# Fitting a nanobody to a DUF4595 protein

A tyrosine sits in a loop between an aspartate and a lysine, offering an aromatic ring flanked by opposite charges. It belongs to our target, a DUF4595 domain-containing protein from Bacteroidota. Every structure and binding outcome here is a computed prediction, and none comes from an assay.

Target sequence: MRNFVLCLCGLVLLTCSPKDADEPPETFSTLTYTLMEKNDTSKVVYRQNYAMDEEGKVISEDYTNFLFPQHSRVSYFEYNTKGQLVKEISDGMVHKSILWTNNVAEVLNAKDEKIAEFTFDGDMLTSYKTQFNTSHERHISLIYDSNKNIQSLNVDGETKIEYLDYDTSKRNPLNLIKSIGILRIDYKPFFTNIFSVEKVYPFEGDDYSVPMSFYDYRYTFDSEQRVFKIEDDKSAIYISQFEYQ

Starting nanobody: QVQLVESGGGLVQAGGSLRLSCAASGLDLRNFPMAWFRRAPGKEREFVAAIAPYSWGAYYADSVKGRFTISRDHAKNTVSLQMNSLRPEDTAVYYCAASPFSSFGVLEDERDYDYWGQGTRVTVSA

Structure prediction before any mutation:
């Protein structure tokens, strides 16, 4: 009986939380993400090796770019006493800094210029904005379902992306690196589980348009039922691979 | 194999216009941050413009705001840079770049980009 638990919570019998939502996530000491050619897996595009501490926070990233080796780097991540990310250091120099005010993170580039602002509810990213004081400032909201999975992404109050067909028995491998997710201005680490369909609504910018699109995601799993490989419609010639330790 | 190929460079008089194009193979450009960088003679490569995945926005260096426009063409799988009111200081080799991270923010540092084109030369004569 997966993901269905009836519980008695005093006067609120109809509001039982799923047992999976209360379990601490499994932790690993490393995650290896490898992007390779689908038809020739000896042709690796890049590899990212993440090392995590005992609490699952990413302490380092070893990025190898096999196409452009000069862009390979090793990054180290620092956290404050509340466990919040405050710094990325690459090549011995600060690459990004984060200033926290309550549950709001301001991201600064290497020139101490603010480039993004992220708002959290606990460890759930609820919104962010970028391009401050420009005509291109955007406010992005993440709408969650009752399983803490991102149901939709809204831009300036309009639904732009919906995520469909979640498997709540399978953890998203990128969720293991959510402690550094804001450093890439990337919400993908904030998906708890895997989904199979990404529906992108059409919308128009000043100089471009995005047509209605559907992207299918396909998965294979290792012997422990963790995501091993991902294929998706966005990258017709590549496959993503994940390895855990 | 992923390739990014720039085109549209050339010689133009000050005050003129050029449109650069970046064509991709092996990537769906909708899904990645894309940027233009440039390198003037004797200078470091600098950020020019970026476009976020999908329609999250376009970003410009202060030196080009109001004169340059970055855009996507989904049908051709290209990203373009429309350069208007060109000045001699815009003379540079212009590079197209892509990041494999699905990011909805701005990546202004060249170290955040994984795929690069070979560049196209723009010369603006006085």
């Amino acid at each position: 009986m997966r993901n269905f638990v009836l519980c008695l919570c005093g006067l609120v019998l109809l509001t039982c939380s799923p047992k999976d939502a209360d379990e601490p996530p499994e932790t690993f000491s490393t995650l290896t993400y490898t992007l390779m050619e689908k038809n020739d897996t000896s042709k690796v595009v890049y590899r990212q090796n993440y090392a995590m501490d005992e609490e699952g926070k990413v302490i380092s990233e070893d990025y190898t770019n096999f196409l452009f080796p000069q862009h390979s780097r090793v990054s180290y991540f620092e956290y404050n006493t509340k466990g919040q990310l405050v710094k990325e250091i690459s090549d011995g120099m600060v690459h990004k800094s984060i200033l926290w005010t309550n549950n709001v993170a301001e991201v600064l580039n290497a020139k101490d210029e603010k480039i993004a602002e992220f708002t959290f509810d606990g460890d759930m990213l609820t919104s962010y904005k970028t391009q401050f004081n420009t005509s291109h400032e955007r406010h992005i909201s993440l709408i969650y379902d009752s399983n803490k999975n991102i149901q939709s992404l809204n831009v300036d109050g309009e639904t732009k992306i919906e995520y469909l067909d979640y498997d709540t028995s399978k953890r998203n491998p990128l969720n293991l690196i959510k402690s550094i997710g804001i450093l890439r201005i990337d919400y993908k680490p904030f998906f708890t589980n895997i989904f199979s369909v990404e529906k992108v609504y059409p919308f128009e910018g000043d100089d471009y348009s995005v047509p209605m699109s559907f992207y299918d995601y396909r998965y294979t799993f290792d012997s422990e039922q963790r995501v091993f490989k991902i294929e998706d419609d966005k990258s017709a010639i590549y496959i993503s691979q994940f390895e855990y330790q | 194999q992923v390739q990014l190929v720039e085109s549209g460079g050339g010689l133009v008089q000050a005050g003129g216009s050029l449109r650069l194009s970046c064509a991709a193979s092996g990537l769906d450009l909708r899904n990645f941050p894309m940027a233009w960088f440039r390198r003037a003679p004797g200078k470091e490569r600098e950020f020019v413009a970026a476009i976020a995945p999908y329609s999250w926005g376009a970003y410009y260096a202060d030196s080009v705001k109001g004169r340059f426009t970055i855009s996507r063409d989904h049908a051709k799988n290209t990203v373009s840079l429309q350069m208007n009111s060109l000045r001699p200081e815009d003379t540079a080799v212009y590079y197209c770049a892509a990041s494999p991270f699905s990011s909805f923010g701005v990546l202004e540092d060249e170290r955040d980009y994984d795929y690069w084109g070979q560049g196209t030369r723009v010369t603006v004569s006085a």

Residues are numbered sequentially along each chain, not by an antibody scheme. All changes are in the binder, and each mutant is compared with the current lead, initially the starting nanobody.

## CDR2 and its neighbouring loops

The first mutant combines Y54W, W56S and G57S, and its computed binding is far weaker. In the lead, Y54 rests against target V200, F203 and V210, W56 meets target V155, K160 and I161, and G57 has no steady partner. The mutant cannot be placed reliably, so lost hydrophobic contact is only a possible explanation.

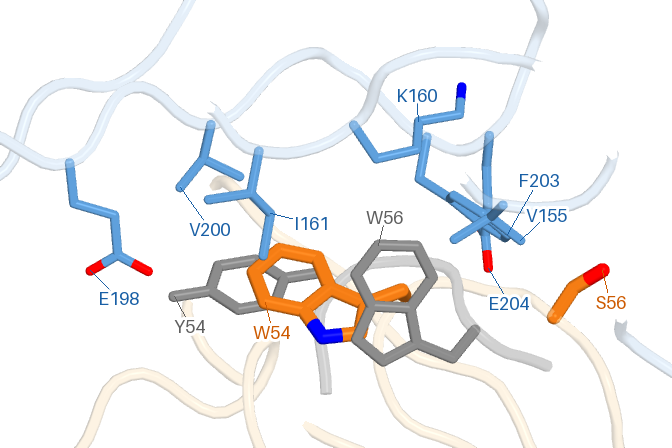
Y54W and W56S near target V155, I161, V200 and F203, with old side chains gray, new ones orange and target residues blue. These views use one predicted model apiece and draw its polar contacts as dashes; the text goes by what most predictions agree on, which may be fewer bonds.

For Y59L with G105K, the predicted effect on affinity is strongly detrimental. Y59 originally lies against target Q131, while G105 in CDR3 grazes target T130 and I185. Again no trustworthy pose emerges, though a long lysine may not fit where glycine does.

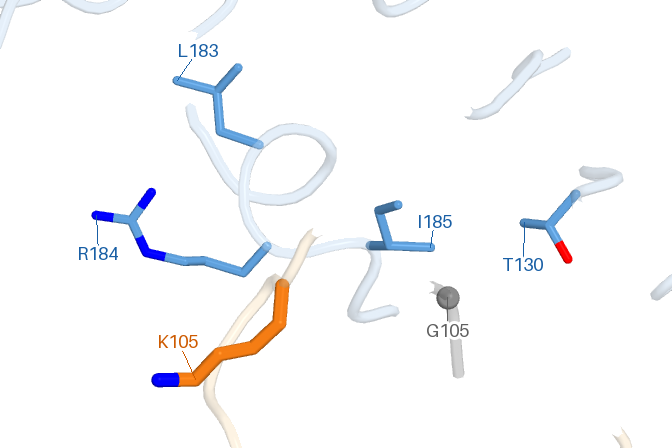
G105K laid onto the earlier design's pose, near target T130, R184 and I185.

With S55G, F101L and D114H, the modelled interface is likely better than the lead's. In CDR2, G55 gives up serine's contact with target Y208. In CDR3, L101 brushes target Y46, where F101 had no stable partner. D114's hydrogen bonds to target Y63 and N65 give way to histidine packing against Y46 and Y63, suggesting that these tyrosines suit a ring. No change is tested alone, and all three carry forward.

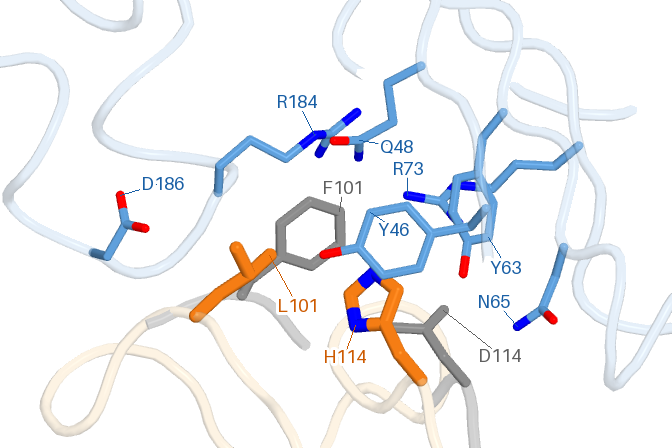
D114H and F101L near target Y46, Y63 and N65.

## CDR1 and the CDR2 aromatics

The predicted affinity conferred by G26I and Y54F roughly equals the current lead's. I26 firms up a faint contact with target I237. F54 trades tyrosine's hydrogen bond to target E198, and its packing on I161 and V200, for contact with F203. Gains and losses may cancel, and neither change is kept.

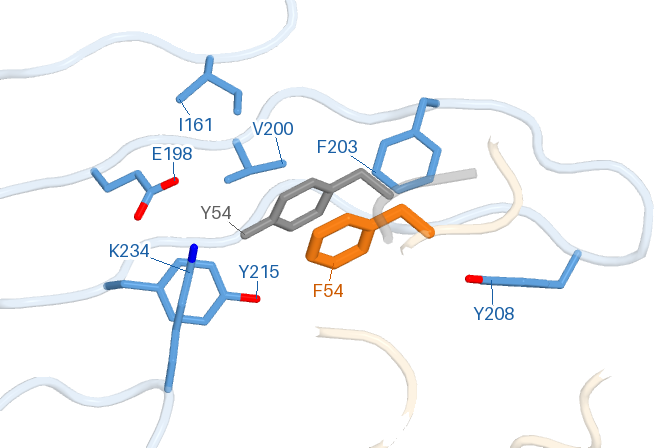
Y54F among target I161, E198, V200 and F203.

Computed binding for F32V, W56L and V106D is essentially unaltered. V32 loses the contact with target K234, and L56 only skims target L153 and V155, where tryptophan packed. In CDR3, D106 exchanges valine's contact with target I115 for a salt bridge to K96. The binder also shifts, which blurs each contribution, and the lead stands.

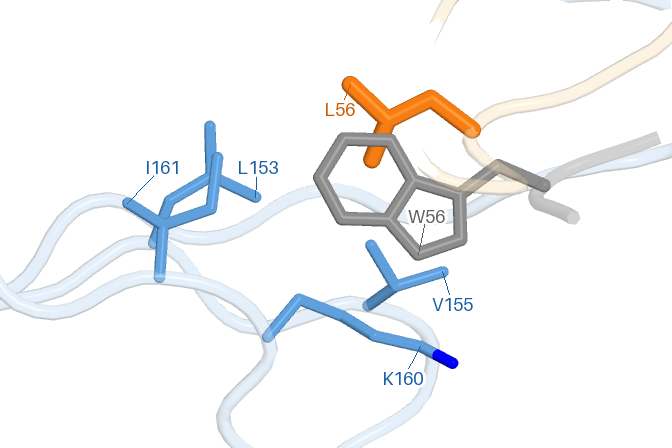
W56L beside target L153, V155, K160 and I161.

## Along CDR3

Y59L, F104M and G105Y have a detrimental predicted effect on affinity. L59 loses target Q131. M104 keeps phenylalanine's contacts with target I140 and L153, but not those with Y128 and Y187. Y105 presses against target T130 and I185, while binder V106, E108 and R111 each lose a contact, perhaps because the added bulk displaces the loop.

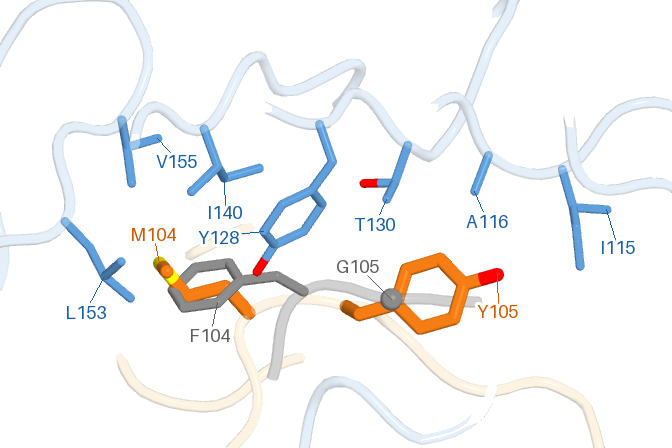
F104M and G105Y near target Y128, T130, I140 and L153.

With S102R, G105D and D109I, the modelled interface is likely far worse than the lead's. Serine made only light contacts, whereas R102 forms salt bridges with target E198 and D232. But D105 brings negative charge close to target D186, and I109 forfeits a salt bridge to target K96. Those costs plausibly outweigh the new pairings.

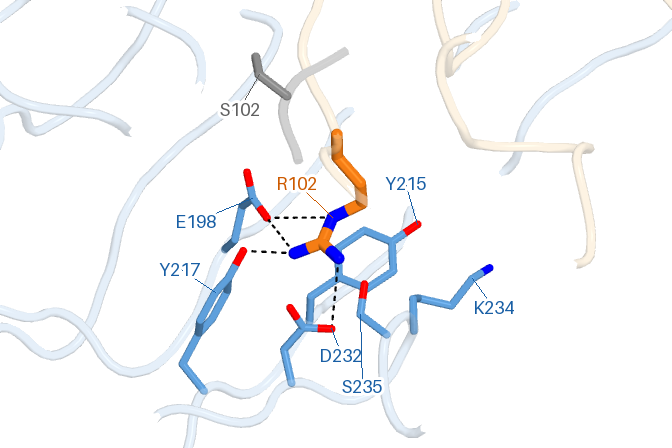
S102R near target E198, Y217 and D232, with the old binder laid onto the new pose.

The predicted affinity conferred by V106D and R111Y exceeds the lead's. R111 paired with target E88 and hydrogen-bonded to S75, but also sat near the positive R73 and R184. Y111 lies against target R73, E88, S90 and H95 and hydrogen-bonds to S90, probably filling the site without the repulsion. D106 leaves target I115 to meet T130 and bond to the backbone of Q131.

V106D also appeared in an earlier, neutral mutant. That hints at a role for the tyrosine, but the accompanying changes differ, so the credit stays shared. Both changes join the lead.

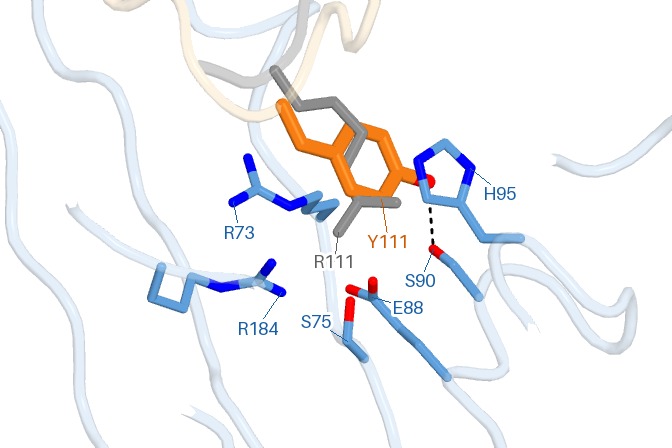
R111Y among target R73, E88, S90, H95 and R184.

## The CDR2 turn and early CDR3

For W56L, G57F and A58I, computed binding is far weaker. L56 keeps target F203 but loses R138 and V155. Glycine and alanine made only glancing contacts, while F57 reaches target Y128, R138 and I140, and I58 meets target H136 and Y208. The binder shifts, and its F104 loses a backbone hydrogen bond to target T130. A bulkier CDR2 may gain its contacts at CDR3's expense.

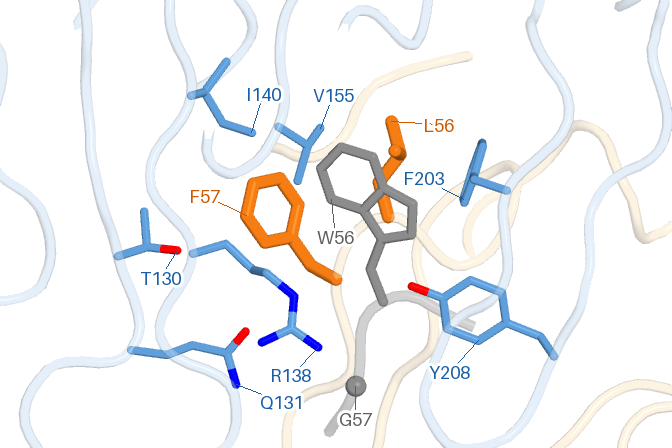
W56L and G57F near target R138, I140, V155 and F203.

From P100L with F104V, no real effect on affinity is expected. L100 keeps proline's contact with target L35 and adds Y238. V104 merely grazes the target, giving up packing on target I161 and Y187 and backbone bonds to T130 and D186. New contacts elsewhere, including binder W56 on target I161, may compensate. The lead is unchanged.

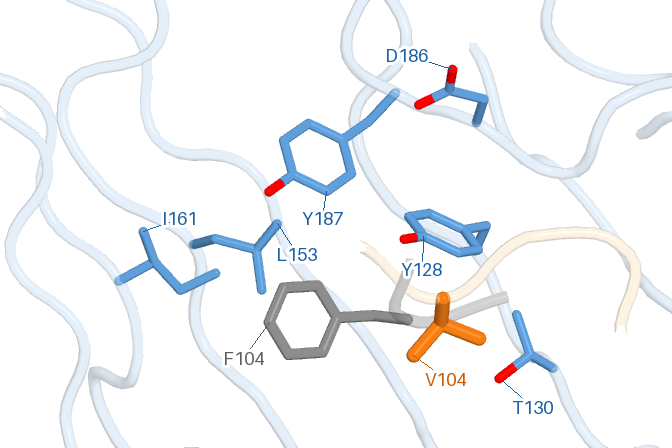
F104V near target T130, I161, D186 and Y187.

Pairing G57F with P100L gives a modelled interface that is likely worse than the lead's. F57 settles on target R138, and L100 adds target Y46 and Y238 to its L35 contact. As in the other G57F mutant, binder F104 loses its backbone bond to target T130. The neutral F104V mutant lacks that bond too, so its loss is not a full explanation.

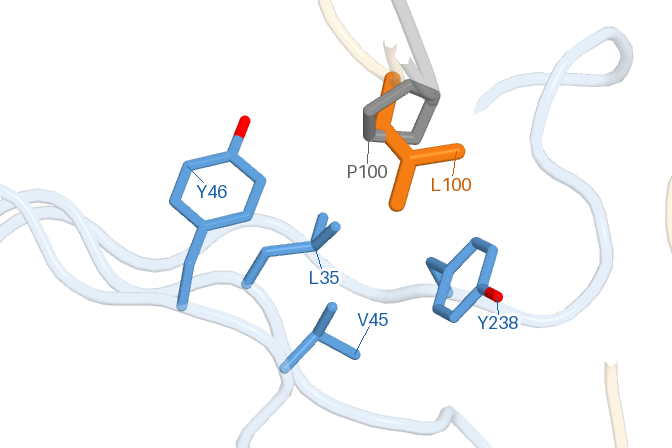
P100L beside target L35, V45, Y46 and Y238.

## Around binder position 102

The predicted affinity conferred by W56L, P100L and S102E trails the lead's. S102's backbone hydrogen bond to target K188 disappears, and glutamate, though bonded to target Y217, lands near the acidic E198 and D232. L56 retains target V155 but loses F203, and L100 only brushes target L35 and Y46. Charge repulsion may contribute, although the whole pose also moves.

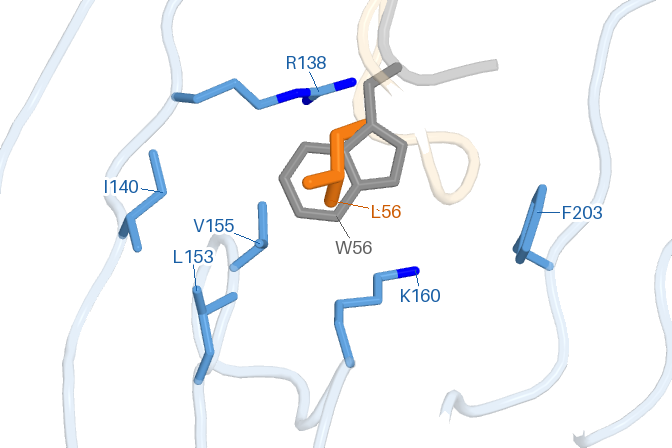
W56L near target R138, V155 and F203.

For P53R, A58I and S102E, the expected effect on affinity is detrimental. Proline had no steady partner, whereas R53 puts positive charge near target K234. I58 leans on target H136. E102 forms salt bridges with target K188 and K234 but remains close to E198, so both new charges face possible repulsion.

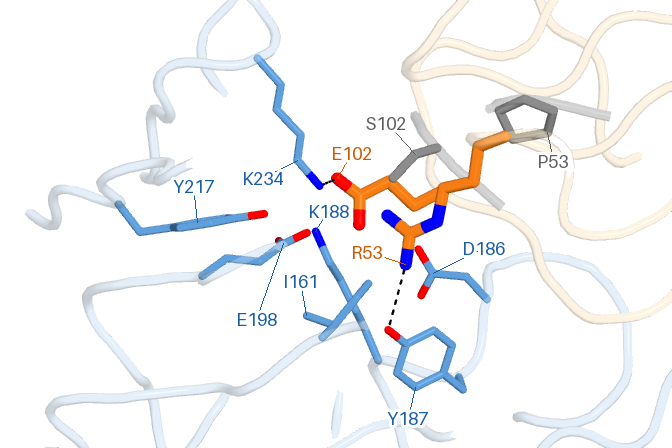
S102E and P53R near target K188, E198 and K234.

With just P100L and S102E, computed binding is weaker. L100 moves from target L35 to Y238, and E102 again replaces serine's backbone bond with salt bridges to both target lysines. Binder F104, however, loses target T130, I161 and Y187. Reaching the lysines may pull the neighbouring stretch of CDR3 out of place.

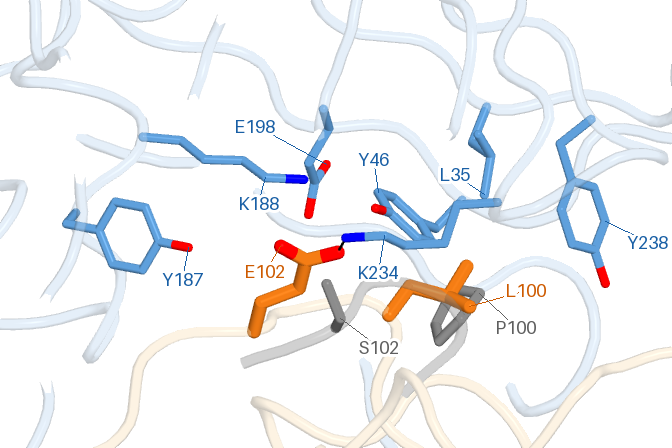
S102E and P100L with target L35, K188, K234 and Y238.

Combining N31D with P100L and S102E is predicted to harm affinity. In CDR1, D31 turns a faint contact with target Y215 into a hydrogen bond and also meets K234. The pose shifts, L100 makes only light contacts, and E102 pairs with target K234 while sitting near E198. Glutamate is a recurring suspect, but it is never tested alone.

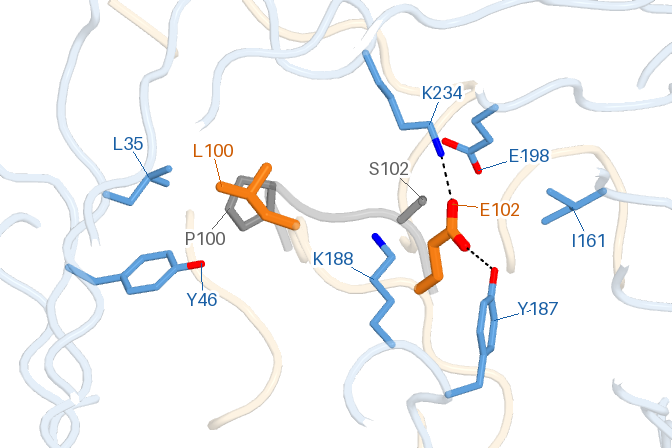
S102E and P100L near target L35, Y46, E198 and K234.

## What this target wants

The best design carries S55G, F101L, V106D, R111Y and D114H. It is predicted to bind far better than the starting nanobody, with moderate confidence in the modelled interface.

Final sequence: QVQLVESGGGLVQAGGSLRLSCAASGLDLRNFPMAWFRRAPGKEREFVAAIAPYGWGAYYADSVKGRFTISRDHAKNTVSLQMNSLRPEDTAVYYCAASPLSSFGDLEDEYDYHYWGQGTRVTVSA

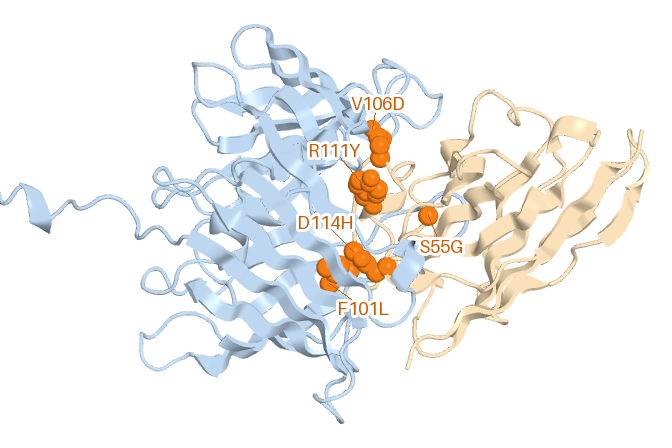
The whole final complex, with the target pale blue, the binder pale orange and side chains that differ from the start as orange spheres.

The predictions favor an interface carried largely by CDR3. They favor a neutral aromatic with a hydroxyl at binder position 111, beside target R73 and S90, and a polar ring at 114, against target Y46 and Y63. Binder D106 bonds to the backbone of target Q131, and binder D109 pairs with target K96. Binder Y115 and framework W116 extend the aromatic packing to target L67 and F68.

Binder Y54, W56 and F104 cover largely hydrophobic surfaces, including target F203, V155 and the loop tyrosine Y187. These positions appear to have some latitude, since each accepts another hydrophobic residue in a mutant with about equal predicted binding.

The predictions also favor keeping glycine at binder positions 57 and 105 and serine at 102. Every mutant that replaces one of them fares worse, though always alongside other changes. The models therefore argue against bulk at those glycines and against either charge at 102, where acidic and basic target residues sit close together and new salt bridges never come with better predicted binding.